The binder covers a patch of a DUF1643 domain-containing protein built mostly from loops, with parts of helices alongside. This target surface mixes exposed leucine, proline and tyrosine side chains with small polar groups and both kinds of charge.

Target sequence: MKIIKKSAIFSPCNQYRYSLSRVWSLNQKPALIIGLNPSTANETEDDPTIRRSMHYAYRWGFGGLIMVNLFAFKATLPSDLRKANHPIGKDNNKFIIEHQRESGIVLVAWGNDGALHNRDKEVLDFINNPMCLKINKTGQPAHPLYQNKGLSPIQYPS

The starting design, an 83-residue minibinder: MAKVEFNDNYYDPDDEEIKKFWKKVKKNIKKLLKKYGLEDAEKIGVQAILDDDDDDGYGVEIIAEFSDGKIKSIEIDLDEELN

Predicted structure:
Amino acid sequence: MKIIKKSAIFSPCNQYRYSLSRVWSLNQKPALIIGLNPSTANETEDDPTIRRSMHYAYRWGFGGLIMVNLFAFKATLPSDLRKANHPIGKDNNKFIIEHQRESGIVLVAWGNDGALHNRDKEVLDFINNPMCLKINKTGQPAHPLYQNKGLSPIQYPS
Amino acid sequence: MAKVEFNDNYYDPDDEEIKKFWKKVKKNIKKLLKKYGLEDAEKIGVQAILDDDDDDGYGVEIIAEFSDGKIKSIEIDLDEELN
């Protein structure tokens, strides 16, 4: 798999990452994957979540990955996300909605903390046909890390 | 001293293998931070990752934030490090 385009969109203050994109084929639509909040990946550098997410998107026949999150706030610690005054980011909904329109699948993958501030419910209200890797015992969709590389998407009940 | 948090929200909370894994990580975290030069970090976030090879080994990503705002991350194969 050869990556032909890498990009990321941050807020001007750099405290929020609204989206991250990787493209390896212009002939297929990208997969949109919705995580909890950004980790360390940027315009040029991948993290383990991005690498595993690209693996799934490529295996499923999509031409790229678009990573977005329930919360656009960059937080090193889970407690910093919980303490943040404005964790969603003012443009986050706009990017999720716009990227959904160009994507061939919407995979929800934010893990067990997705209920924070009822954000999972808010996002599910404006996305269509959500898919996931697995449904955790908590009812939340599994995060791509610590999942079998061979999983196929299933419908997420919403 | 660094504020260390373990991100355990990605898997089922009653999984006994994951509980055992986190006990091992928590027992060894100070040694790992010293070995990789991360003792001076202000914040340390730790998350589990599944190893990408054919063996089902577990690893961690350690994300270190320093007081100047610099972020450093490393990925560690725990079967190699703690064996």

All structures and binding outcomes here are computed, not measured. Each round is compared with the working design, the best so far, and its swaps are kept only if it ranks higher.

## Round 1: K43R

K43R, in the binder's second strand, is predicted to impair binding. Arginine keeps lysine's packing against target Leu77 and its salt bridge to Asp80, but binder Lys3 leaves Leu77 and binder Glu5 stops resting on target Ser79. The bulkier group may unsettle its neighbours.

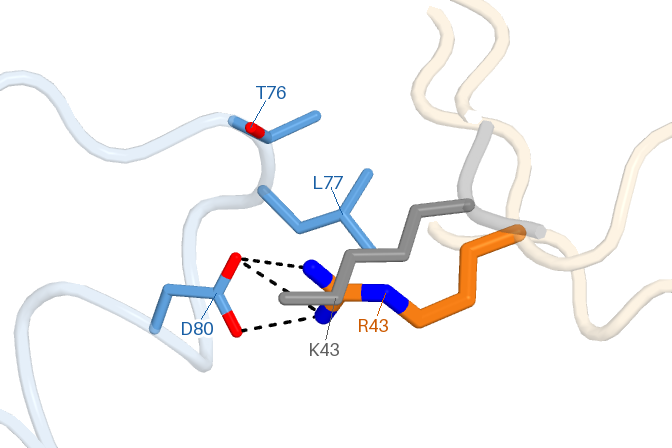
K43R, with the old side chain gray, the new one orange, and target Thr76, Leu77 and Asp80 blue. These views use one predicted model apiece and draw its polar contacts as dashes; a bond that most other predictions lack is treated as absent in the text.

## Round 2: N9S

The loop swap N9S leaves the ranking about level. Serine preserves the backbone hydrogen bonds to target Asn112 and adds a hydrogen bond to Asp113, with no evident net benefit.

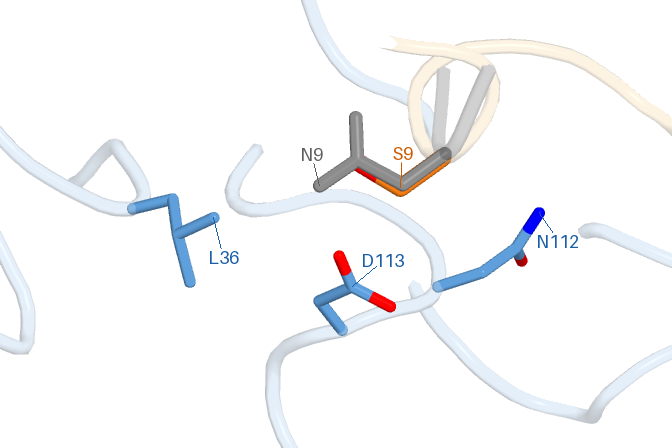
N9S beside target Leu36, Asn112 and Asp113.

## Round 3: I63V

I63V, in the third strand, makes no appreciable difference. Valine is one carbon smaller but still reaches target Thr40 and Thr76, so that carbon appears dispensable.

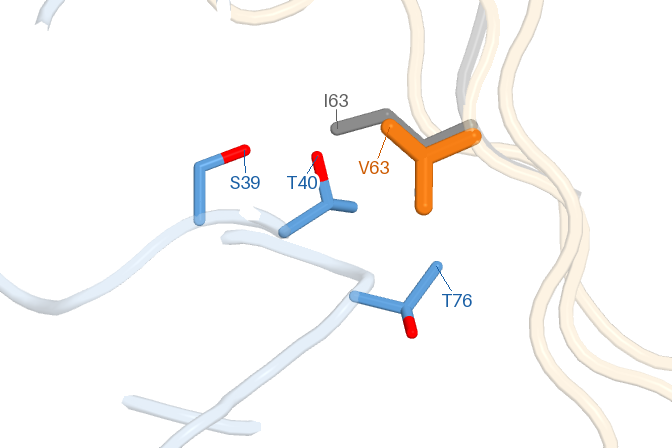
I63V with target Ser39, Thr40 and Thr76.

## Round 4: K43N

K43N ranks lower. The short, neutral amide still meets target Leu77 but gives up the salt bridge to Asp80. Since arginine also fares worse, the site seems to prefer lysine's shape as well as its charge.

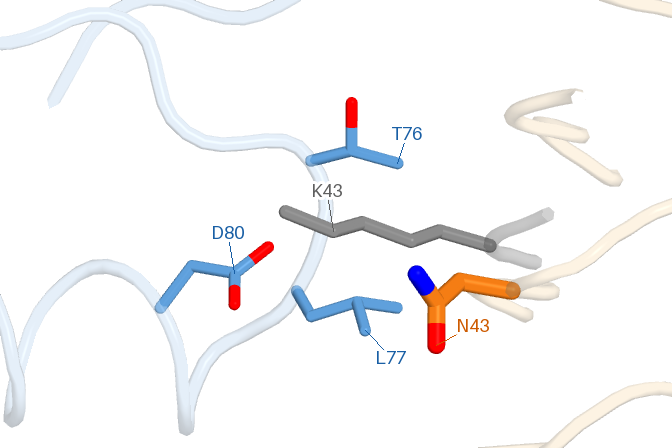
K43N near target Thr76, Leu77 and Asp80.

## Round 5: N9D+E75V

N9D+E75V is inferior by the score. Binder Asp9 sets a negative charge beside target Asp113, while binder Val75, in the fourth strand, keeps contact with target Pro48 but loses the salt bridge to Arg51. Either electrostatic change could be responsible.

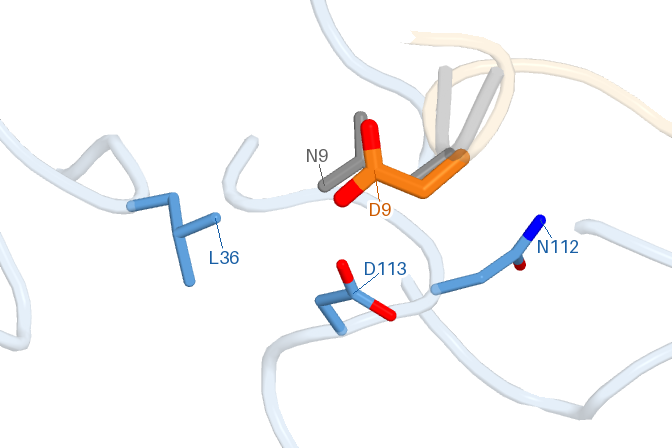
N9D with target Leu36, Asn112 and Asp113.

## Round 6: Y11F

Y11F, in a loop, is predicted to leave binding much the same. Phenylalanine retains the backbone hydrogen bond to target Asn112 and the packing against Tyr146, suggesting that the missing hydroxyl contributes little.

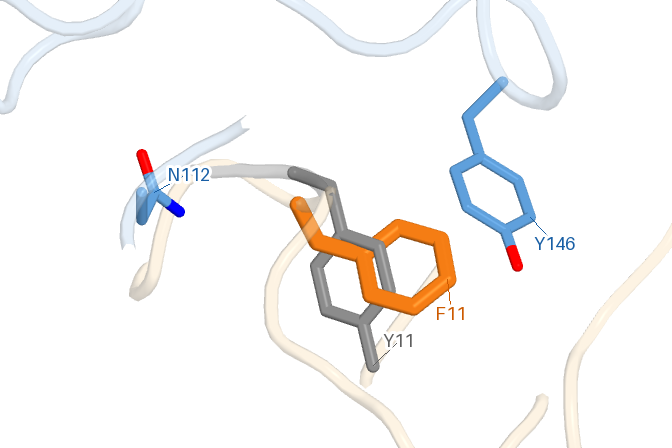
Y11F beside target Asn112 and Tyr146.

## Round 7: K3P+E75L

K3P+E75L is predicted to impair binding. In the first strand, proline loses lysine's contact with target Leu77 and lacks the backbone NH used in strand pairing. Binder Leu75 only grazes target Pro48 and Arg51. Both variants that remove the Glu75 salt bridge rank lower, though neither isolates it.

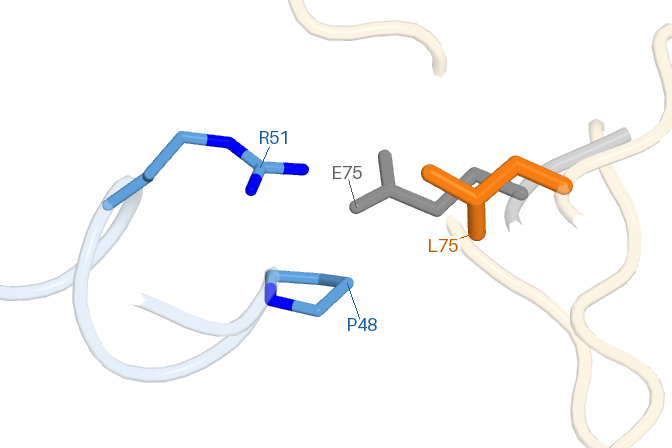
E75L with target Pro48 and Arg51.

## Round 8: E61Y

E61Y, in the third strand, is predicted to improve binding and enters the working design. Glutamate rests only against target Pro48, whereas tyrosine also lies against Asp47 and hydrogen-bonds to Thr40. A neutral ring with a polar tip plausibly suits this spot, covering more surface without bringing negative charge near the target's aspartate.

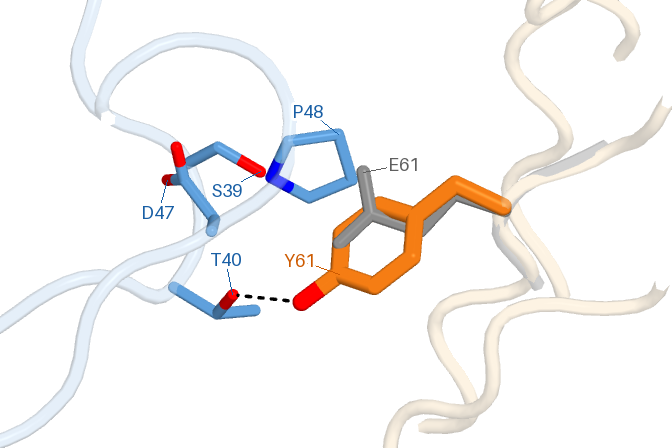
E61Y among target Ser39, Thr40, Asp47 and Pro48.

## Round 9: D51N

The loop swap D51N ranks alongside the new working design. Aspartate only brushes target Arg52 and Lys149. Asparagine hydrogen-bonds to Arg52 through its backbone, so the side chain itself seems to matter little.

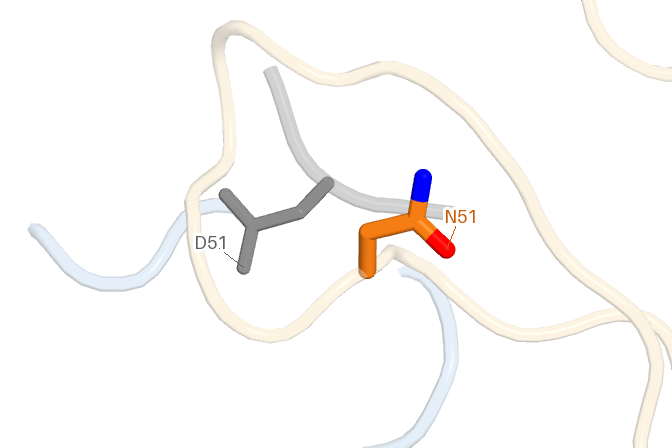
D51N, with the old binder laid onto the new pose and no target residue close enough to draw.

## Round 10: G45A+D51N

G45A+D51N brings no clear change. The new methyl group in the second strand settles against target Thr76 as binder Ile63 loses that contact, perhaps an even trade. Binder Asn51 scarcely reaches target Arg52.

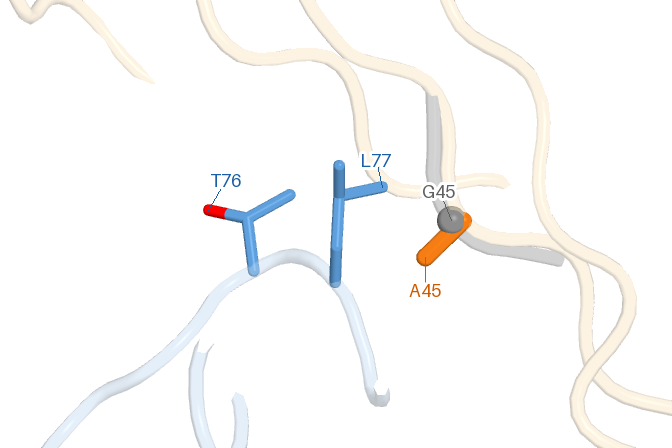
G45A beside target Thr76 and Leu77.

## Round 11: D52Y

D52Y, in a loop, is about equal by the score. Aspartate has no steady partner in this pose, and tyrosine merely skims target Arg52. Binder Leu50 and Asp51 gain hydrogen bonds to the target, but these do not lift the ranking.

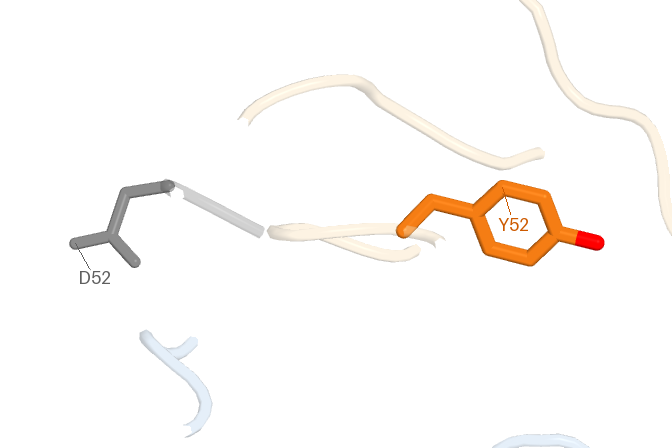
D52Y, with the old binder superposed on the new pose and no target residue near enough to show.

## Round 12: N9S+I71K

N9S+I71K ranks higher, and both swaps join E61Y in the working design. In the fourth strand, lysine replaces a marginally contacting isoleucine and hydrogen-bonds to target Thr76. Serine trades asparagine's side-chain bonds to the target backbone at Trp110, Asn112 and Asp113 for a hydrogen bond to Asp113. The neutral result of N9S alone hints that Lys71 matters, but that result predates E61Y, so the credit remains unresolved.

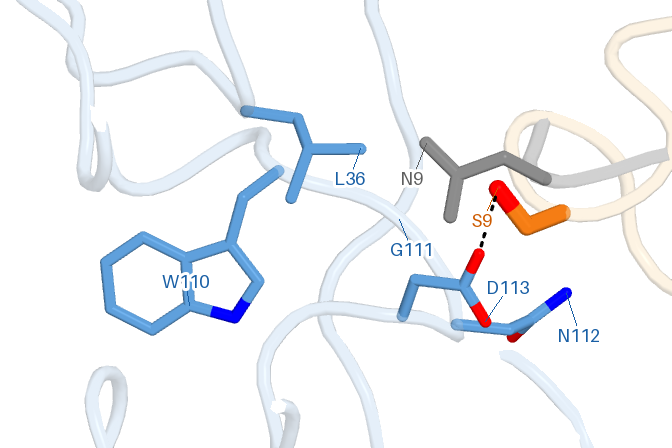
N9S among target Leu36, Trp110, Gly111, Asn112 and Asp113.

## Round 13: D40K+I63V

D40K+I63V leaves the ranking essentially unchanged. Binder loop position 40 makes no lasting target contact with either charge, and valine again preserves the packing against target Thr40 and Thr76.

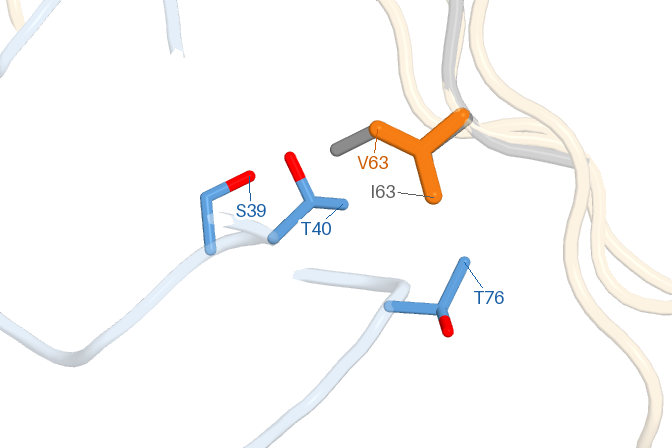
I63V near target Ser39, Thr40 and Thr76.

## Round 14: Y10A+W22F

Y10A+W22F is predicted to impair binding severely. The binder's loop residue Tyr10 spans target Leu36, His143 and Leu145, while alanine meets His143 and Tyr146 but neither leucine. Binder position 22, in the first helix, has no steady target contact before or after. Lost hydrophobic packing is a likely cause, though W22F could also disturb the binder's fold.

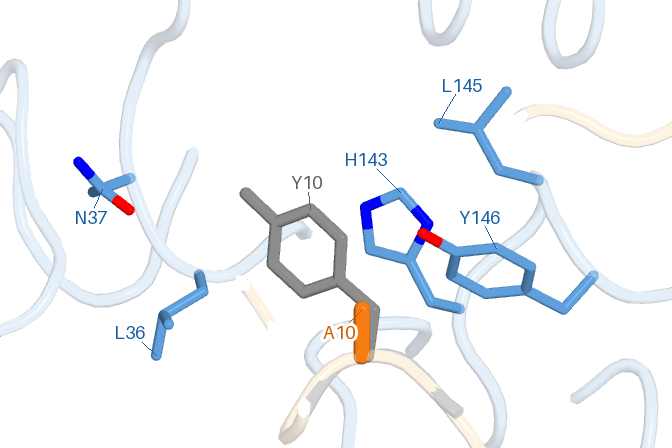
Y10A with target Leu36, His143, Leu145 and Tyr146.

## Round 15: Y10A+L50Y

Y10A+L50Y is inferior by the score. Alanine retains none of the ring's packing, and neighbouring Ser9 loses a backbone hydrogen bond to target Asn112. In the second strand, Tyr50 keeps leucine's contact with target Tyr146 and adds a backbone bond to Arg52. Suspicion again falls on Y10A, although it is not tested alone.

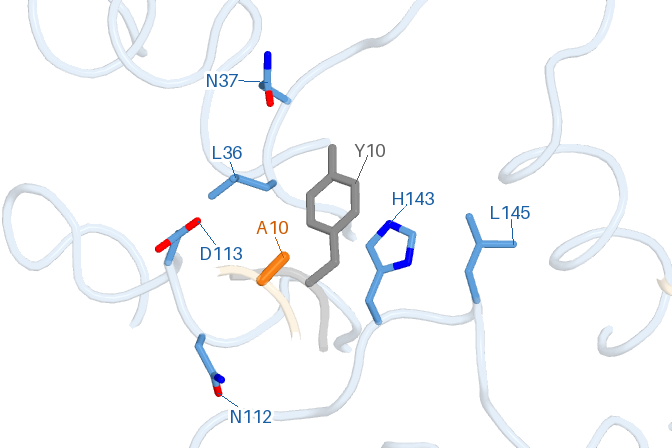
Y10A near target Leu36, Asn112, Asp113, His143 and Leu145.

## Round 16: N7D+L50F

N7D+L50F ranks lower. Binder loop position 7 still meets target Pro78, and position 50 still meets target Tyr146. However, the new aspartate lies near target Asp113, which loses its hydrogen bond to binder Ser9, and binder Tyr10 and Tyr11 each shed a leucine contact. Charge repulsion or the larger ring may displace this loop.

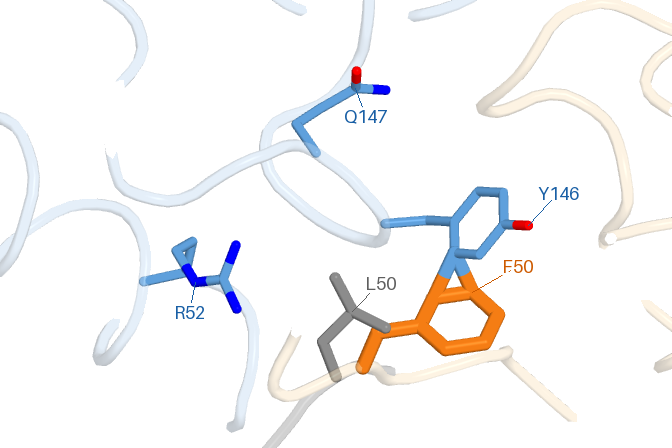
L50F beside target Arg52, Tyr146 and Gln147.

## Round 17: D12Y+D52Y

The paired loop swaps D12Y+D52Y rank far lower. Binder Tyr12 gains a hydrogen bond to target Lys134 but loses aspartate's bond to the Lys137 backbone. Binder Tyr52 rests on target Asn148, abandoning a salt bridge to Arg51. That bridge is absent from the working design of round 11, so the earlier tolerance of D52Y may no longer apply, and either swap could be costly.

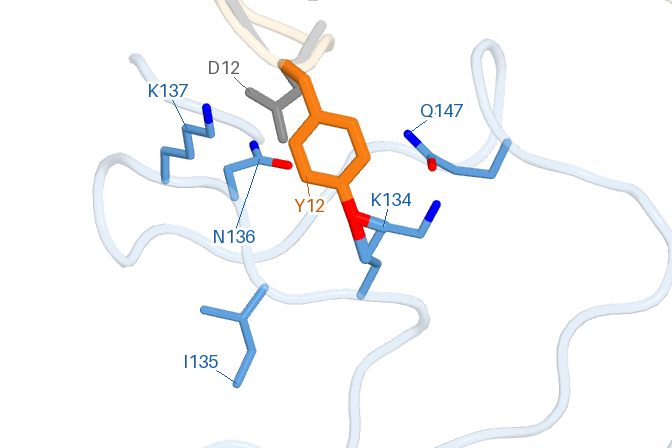
D12Y among target Lys134, Asn136 and Lys137.

## What the target favors

The best design carries N9S+E61Y+I71K. It ranks far above the start, and its interface is predicted with confidence.

Final sequence: MAKVEFNDSYYDPDDEEIKKFWKKVKKNIKKLLKKYGLEDAEKIGVQAILDDDDDDGYGVYIIAEFSDGKKKSIEIDLDEELN

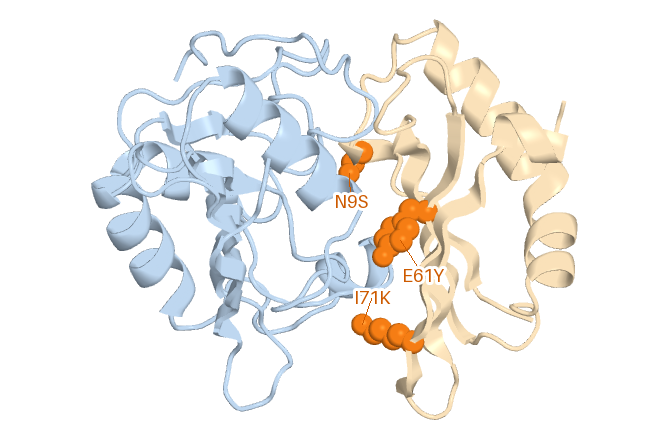
The final complex, with the target pale blue, the binder pale orange, and the side chains changed from the start as orange spheres.

The predictions favor aromatic side chains at three binder positions: Tyr10 across target Leu36, His143 and Leu145; tyrosine or phenylalanine at 11 against target Tyr146; and Tyr61 over target Asp47 and Pro48, hydrogen-bonded to Thr40. At position 63, isoleucine and valine serve about equally.

Around these, the favored design places matched polar groups. Binder Lys43 pairs with target Asp80, Lys71 with target Thr76, and Ser9 with target Asp113. Binder Asp12 meets the backbone of target Lys137, and binder Asp52 and Glu75 share target Arg51. Except for Lys43, the case for these polar choices rests on combined swaps.

The predictions argue against removing the ring at position 10, replacing Lys43 with arginine or asparagine, exchanging the paired acids for hydrophobic or aromatic residues, and putting negative charge at binder positions 7 or 9, next to target Asp113.